The target, an Activator of Hsp90 ATPase homolog 1-like protein from Reichenbachiella: MNTRPFAAEKISQTASFIIDENITLVFPLFDAFEERKWEPSWNPKLIYPETEVIEVGTTFSIDGDNKEPSCLWRVIQFDPASYFIQYFVSTRHRDWTISVKCESEAENTQTKVSVTYTFIGLTPEGNELNRTHINQMYQQDLQDWKQAIDNYLFAS

The starting design, a 66-residue minibinder: QVKTYQDIADMIEEIAELLKEINPDDEEVEEIRDNADFWMSMPPNLAYLRLKRIKEELKKKKEESQ

Backbone model:
Amino acid sequence: MNTRPFAAEKISQTASFIIDENITLVFPLFDAFEERKWEPSWNPKLIYPETEVIEVGTTFSIDGDNKEPSCLWRVIQFDPASYFIQYFVSTRHRDWTISVKCESEAENTQTKVSVTYTFIGLTPEGNELNRTHINQMYQQDLQDWKQAIDNYLFAS
Amino acid sequence: QVKTYQDIADMIEEIAELLKEINPDDEEVEEIRDNADFWMSMPPNLAYLRLKRIKEELKKKKEESQ
């Protein structure tokens, strides 16, 4: 019987896309409560603080289905001066973080959005699931995110 | 159309059934169910698009195996 201790594995991927808008208008769209403006299926329920303000420690829940419990999401990094926000979630088999970094391009007429998901397995099953499934996050390099945001910003 | 995580759970079961129809002994049948929390890492509409693509690829694979 192999008695080696469990070793958590980290796996991470990044995809980037361009939005044809100034970074000061694009970056706020990655505030979890502002995300509702471009992603109508997203339904965060604020827990802390008393108002829908993003700060380190902001905590909200995402309701699951009848068989999956609600998840708690927490902002663990927020640096608006550098256009960076990072969310943390922990579930039975894995932790994950979602990091969004925006960079201004084309003399402030465009914004490069880079989205990084990082998974850490909490069980041997979580390690294996992460290894075999992370590519499903990045099919089409997040063009569906770009299309949803473009639709919100530019549709007449 | 606005999706919910219940819609995502329903599609996961559809995919599990397709996998089982292709190969009843495939470990991926239980893996797709065990991977359900992964899809809560993104909004339901976005999860739906990815799962729909997976389902269509499996339907195609099943048709090719007949």

The target site combines nonpolar side chains, including Trp42, Phe119, Leu129 and Met137, with charged ones such as Glu39, Arg94, Glu128 and Asp144. The binder meets it mainly through helices 2 and 3 and their connecting loop. Every structure and effect here is computed, and none is measured in a laboratory. Each design is built on and compared with the incumbent, the best design so far.

What happens when P43F and R50Y are made together?

Prediction: The effect is strongly negative, and the binder cannot be placed reliably. Binder Pro43 rests on target Glu39 and Trp42, while binder Arg50 hydrogen-bonds to the backbone of target Met137 and pairs with Asp144. Phenylalanine may crowd the loop and tyrosine lacks the positive charge, but their effects cannot be separated.

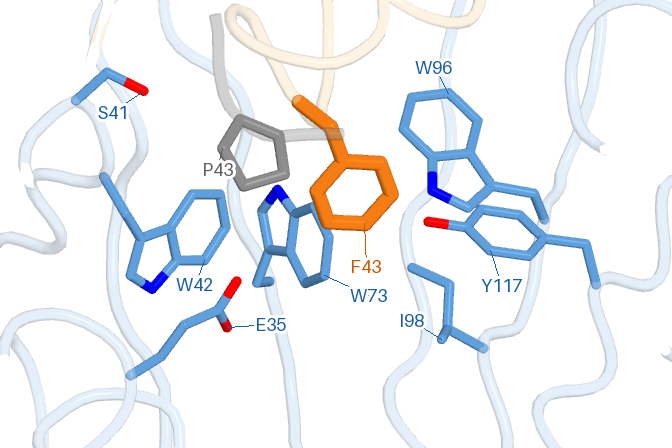
P43F overlaid on the earlier pose near target Trp42 and Trp96, with the old side chain gray, the new orange and target residues blue. Only one of the repeated predictions is pictured each time, with dashes for its possible hydrogen bonds; only those that persist from model to model count as bonds in the text.

How does L49V with R53L fare?

Prediction: It is expected to bind far worse. In the incumbent, Leu49 only grazes target Asp144, and Arg53 hydrogen-bonds to target Gln140. Leucine cannot make that bond, though without a dependable modelled complex the cause stays open.

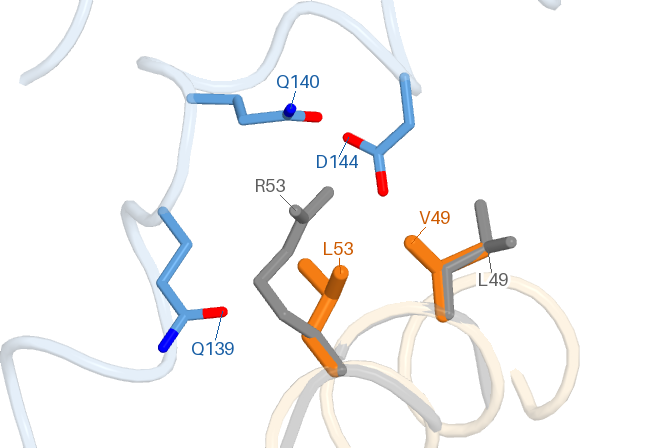
L49V and R53L overlaid on the earlier pose near target Gln140 and Asp144.

What does Y5K do?

Prediction: The effect is large and negative, leaving no convincing placement. Binder Tyr5, in helix 1, lies against target Ile62 and Gly64. A flexible, charged lysine probably covers this uncharged patch less well than a flat ring.

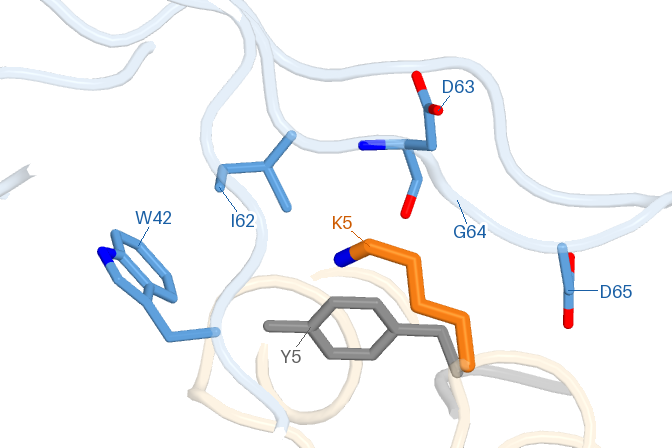
Y5K overlaid on the earlier pose near target Ile62 and Gly64.

And R53S on its own?

Prediction: This design is modelled to bind much worse, with its position uncertain. Serine is probably too short to reach target Gln140 as binder Arg53 does, and the lost positive charge may also matter.

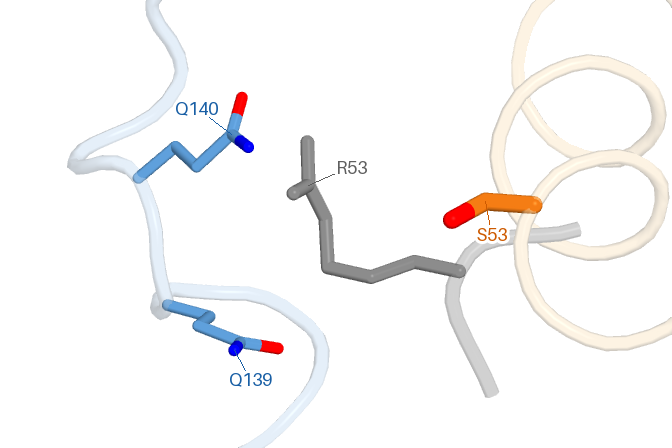
R53S beside target Gln139 and Gln140.

What comes of P43V?

Prediction: The effect is sharply negative, and no trustworthy complex emerges. Binder Pro43 may shape the turn into helix 3 while fitting against target Glu39 and Trp42. Valine is similar in size but lacks the ring that restrains the backbone.

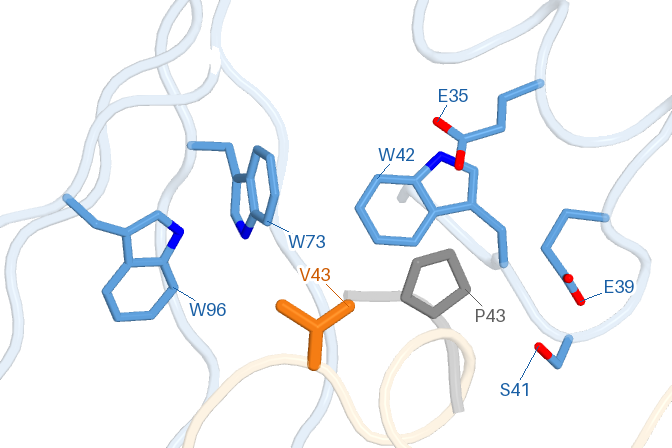
P43V overlaid on the earlier pose near target Glu39 and Trp42.

What about V2I with N35S?

Prediction: The pair is expected to bind better, and both substitutions enter the incumbent. Binder Ile2 keeps valine's contacts with target Pro40 and Ser41. In helix 2, binder Ser35 still touches target His133 but gives up asparagine's hydrogen bond to Arg94 and contact with Leu129. Binder Asp37 makes new contacts with those residues while leaving target Thr91, and binder Phe38 reaches target Asn130. The helix may settle more comfortably, but neither substitution can be credited alone.

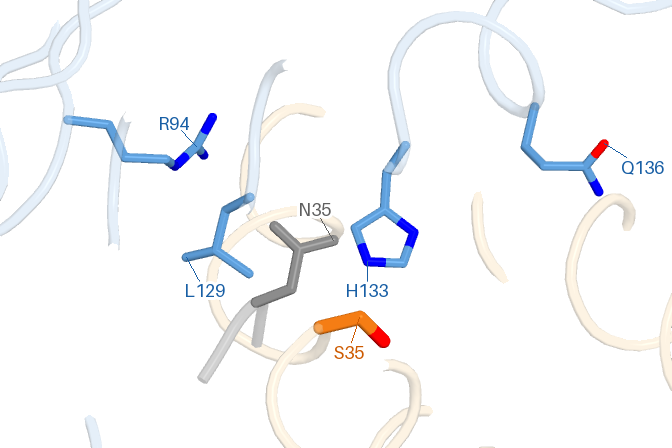
N35S among target Arg94, Leu129 and His133.

How do R50M and I54V compare with the incumbent?

Prediction: Their effect is strongly negative. The binder adopts another pose, with its Met50 on target Ser70 and Leu72 and its Val54 on target Pro69. Helix 3 thus abandons target Gln136, Met137 and Asp144, perhaps partly because methionine cannot form arginine's salt bridge.

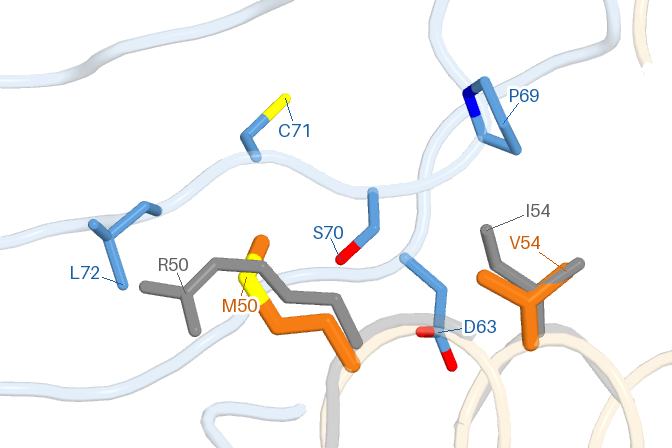
R50M and I54V near target Pro69, Ser70 and Leu72, with the old binder overlaid on the new pose.

What follows from M40F plus I54T?

Prediction: The design is expected to bind far worse and finds no clear seat. The incumbent's Met40 lies along target Gly64 and Glu68, and its Ile54 against target Gln136. A rigid ring at one position or a smaller polar group at the other could spoil the fit.

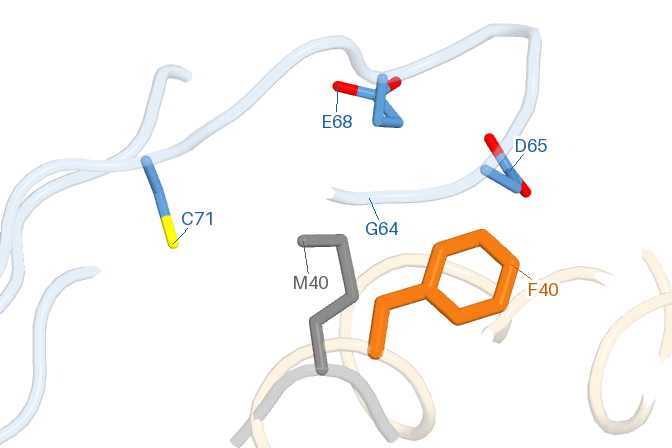
M40F overlaid on the earlier pose near target Gly64 and Glu68.

What if L46N is paired with R53Y?

Prediction: A large negative effect results, with no reliable pose. Binder Leu46 nestles against target Asp144 and Trp145, and binder Arg53 against target Gln140. Polar asparagine probably suits the tryptophan less well, while tyrosine removes a charge. Either could be responsible.

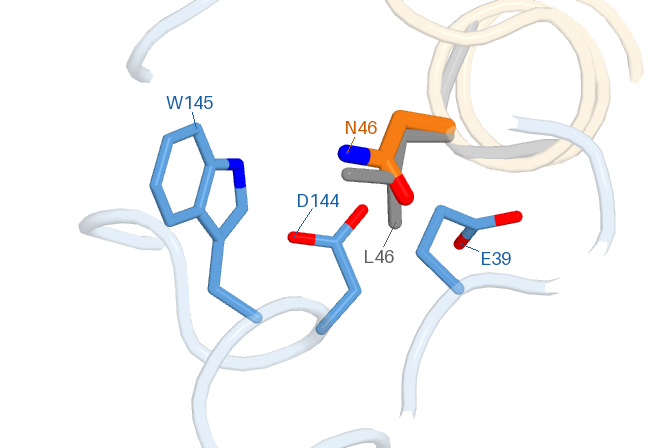
L46N overlaid on the earlier pose near target Asp144 and Trp145.

How does F38V with M40Q turn out?

Prediction: It is modelled to bind much worse. Binder Val38 keeps target His133 and Met137 but trades phenylalanine's contacts with Phe119, Asn130 and Ile134 for Arg94 and Leu129. Binder Gln40 exchanges methionine's packing for a hydrogen bond to target Asp65. Lost nonpolar contact at either position may outweigh that bond.

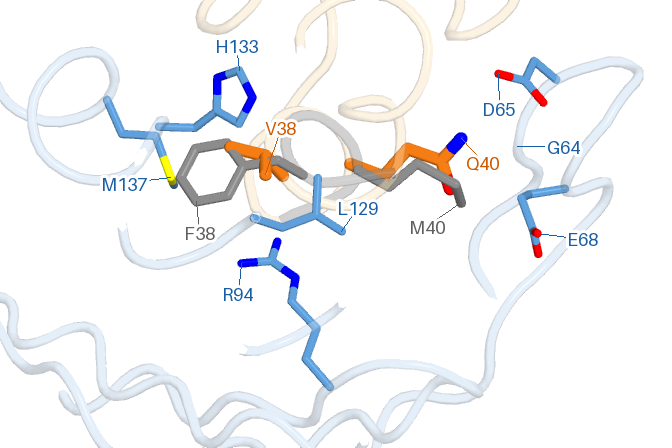
F38V and M40Q with target Asp65, His133 and Met137.

What do W39H and R50V do together?

Prediction: The effect is heavily negative, and the binder's placement becomes doubtful. Histidine offers target Gln136 less surface than binder Trp39 does, and valine cannot reproduce arginine's bonds to target Met137 and Asp144. Both losses may contribute.

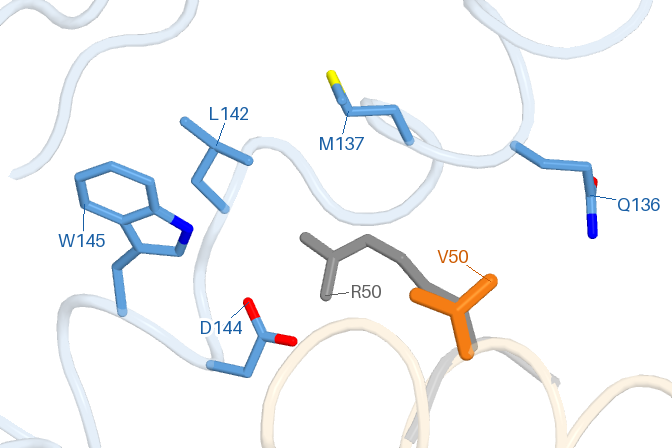
R50V overlaid on the earlier pose near target Met137 and Asp144.

And M40F alone?

Prediction: This design is expected to bind worse. Binder Phe40 keeps target Gly64 but loses Glu68, and among other shifts binder Gln6 loses its hydrogen bond to the backbone of target Asn66. Flexible methionine may follow this loop better. The milder setback suggests that I54T adds harm in the earlier pair.

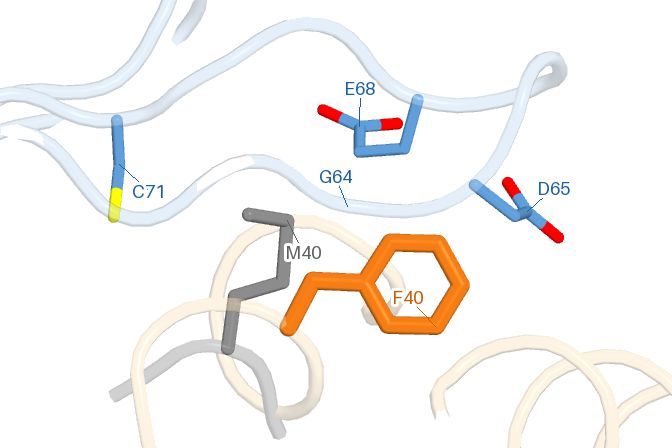
M40F beside target Gly64, Glu68 and Cys71.

What is the effect of E31L?

Prediction: It is positive, and this design becomes the incumbent. Binder Glu31, in helix 2, sits near the like charge of target Glu128, whereas leucine lies against target Glu125, Glu128 and Leu129. The gain plausibly comes from replacing repulsion with packing. Binder Asp37 also shifts, hydrogen-bonding to target Thr91 and the backbone of His93.

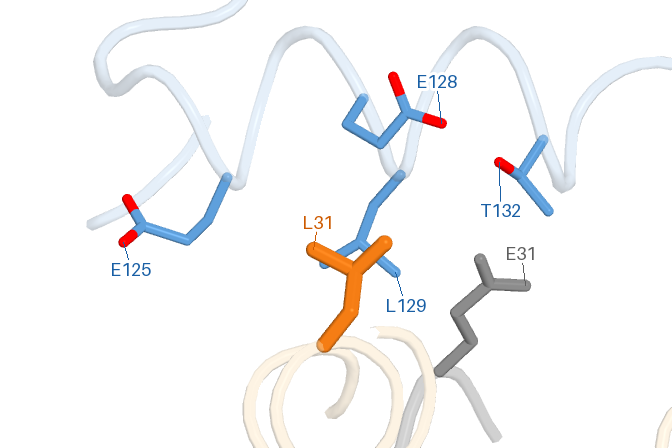
E31L beside target Glu125, Glu128 and Leu129.

How does N45Q fare?

Prediction: It is expected to bind far worse, with no credible docked arrangement. Binder Asn45, near the start of helix 3, hydrogen-bonds to target Glu39 and has a backbone hydrogen bond with target Ser41. Glutamine keeps the amide but is longer, suggesting that reach matters here.

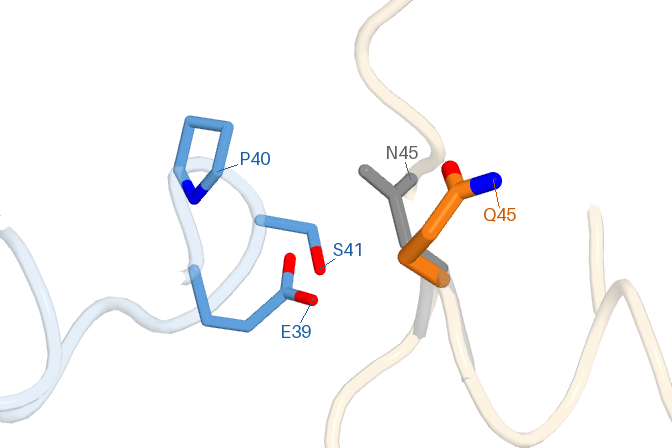
N45Q overlaid on the earlier pose near target Glu39 and Ser41.

What about I32Y with F38L?

Prediction: The effect is negative. Binder Ile32 hardly reaches target His133, while tyrosine leans on it and hydrogen-bonds to target Gln136. However, binder Leu38 loses the ring's contact with target Phe119, which may offset that gain. Neither substitution is isolated.

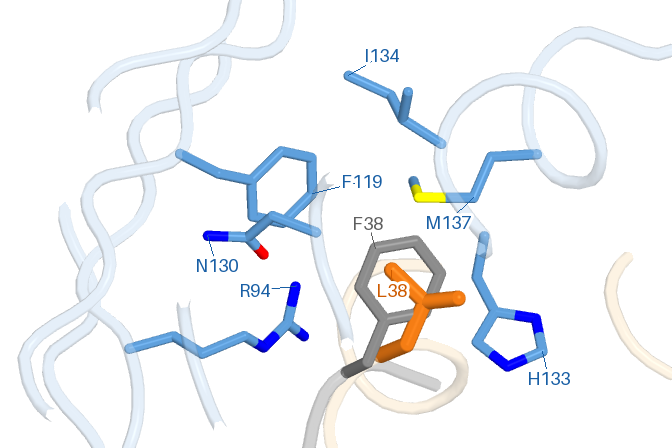
F38L among target Phe119, His133 and Met137.

What happens with K3R and F38I?

Prediction: The pair is modelled to bind worse. Binder position 3 only brushes target Ser41 with either side chain. Binder Ile38 retains target Arg94, His133 and Met137 but misses Phe119, as valine and leucine do, so the missing ring is the likelier, though unproven, cause.

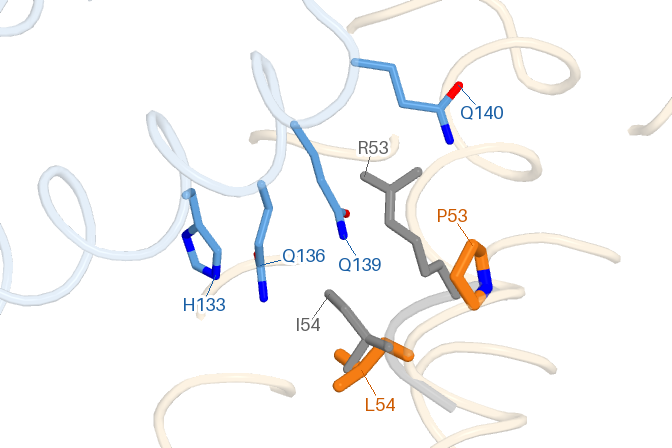
R53P and I54L near target Gln136 and Gln139.

That last answer runs ahead of one design, also built on the same incumbent: what do R53P and I54L do?

Prediction: Their effect is negative. Binder Pro53 has no lasting target contact, whereas arginine hydrogen-bonds to target Gln139, and binder Leu54 only skims target Gln136, where isoleucine packs. Proline may also strain helix 3. The contacts do not explain why this costs less than R53S, which is made on an earlier incumbent.

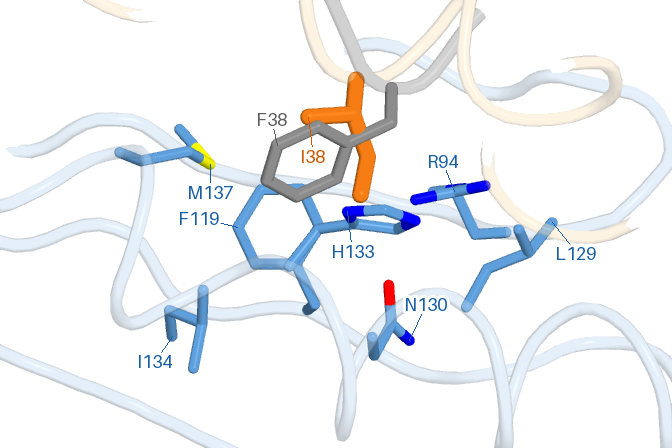
F38I among target Arg94, Phe119 and Met137.

What does L31I do?

Prediction: The design is expected to bind worse. Binder Ile31 keeps target Glu128 but loses leucine's contacts with Glu125 and Leu129. Both side chains are uncharged, so shape appears to matter, with isoleucine branching closer to the backbone.

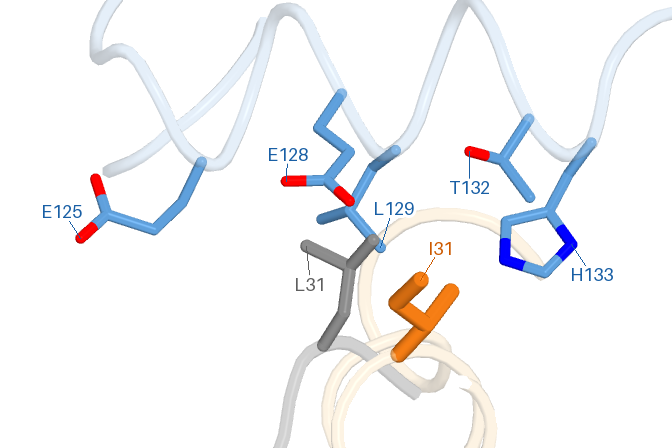
L31I beside target Glu125, Glu128 and Leu129.

The best design overall carries V2I, N35S and E31L and is predicted to bind far better than the start, with a confidently modelled interface: QIKTYQDIADMIEEIAELLKEINPDDEEVELIRDSADFWMSMPPNLAYLRLKRIKEELKKKKEESQ

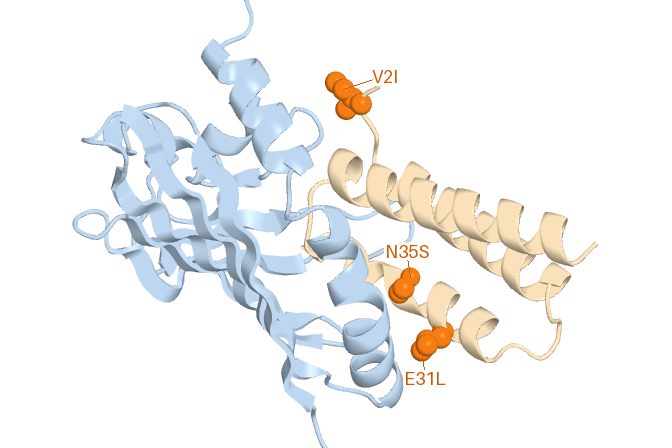
The final complex, with the target pale blue, the binder pale orange and the substituted side chains as orange spheres.

The predictions favor nonpolar side chains of particular shapes along binder helix 2. Position 31 prefers leucine to glutamate or isoleucine beside target Glu128 and Leu129, and position 40 prefers flexible methionine to phenylalanine along the target's Gly64 loop. Position 38 appears to need an aromatic ring reaching target Phe119, although its replacements all come paired with other substitutions. Binder Ile2 and Ser35 are favored as a pair.

Elsewhere, the predictions favor keeping the binder's aromatic Tyr5 against target Ile62, its rigid Pro43 against target Trp42, its short amide Asn45 at target Glu39, and its long, charged Arg53 near target Gln139 and Gln140. Paired substitutions give less direct support to binder Arg50 opposite target Asp144 and to nonpolar binder Leu46 and Ile54. The changes to avoid are removing those arginines, altering the turn into helix 3, and shrinking the binder's aromatic contacts.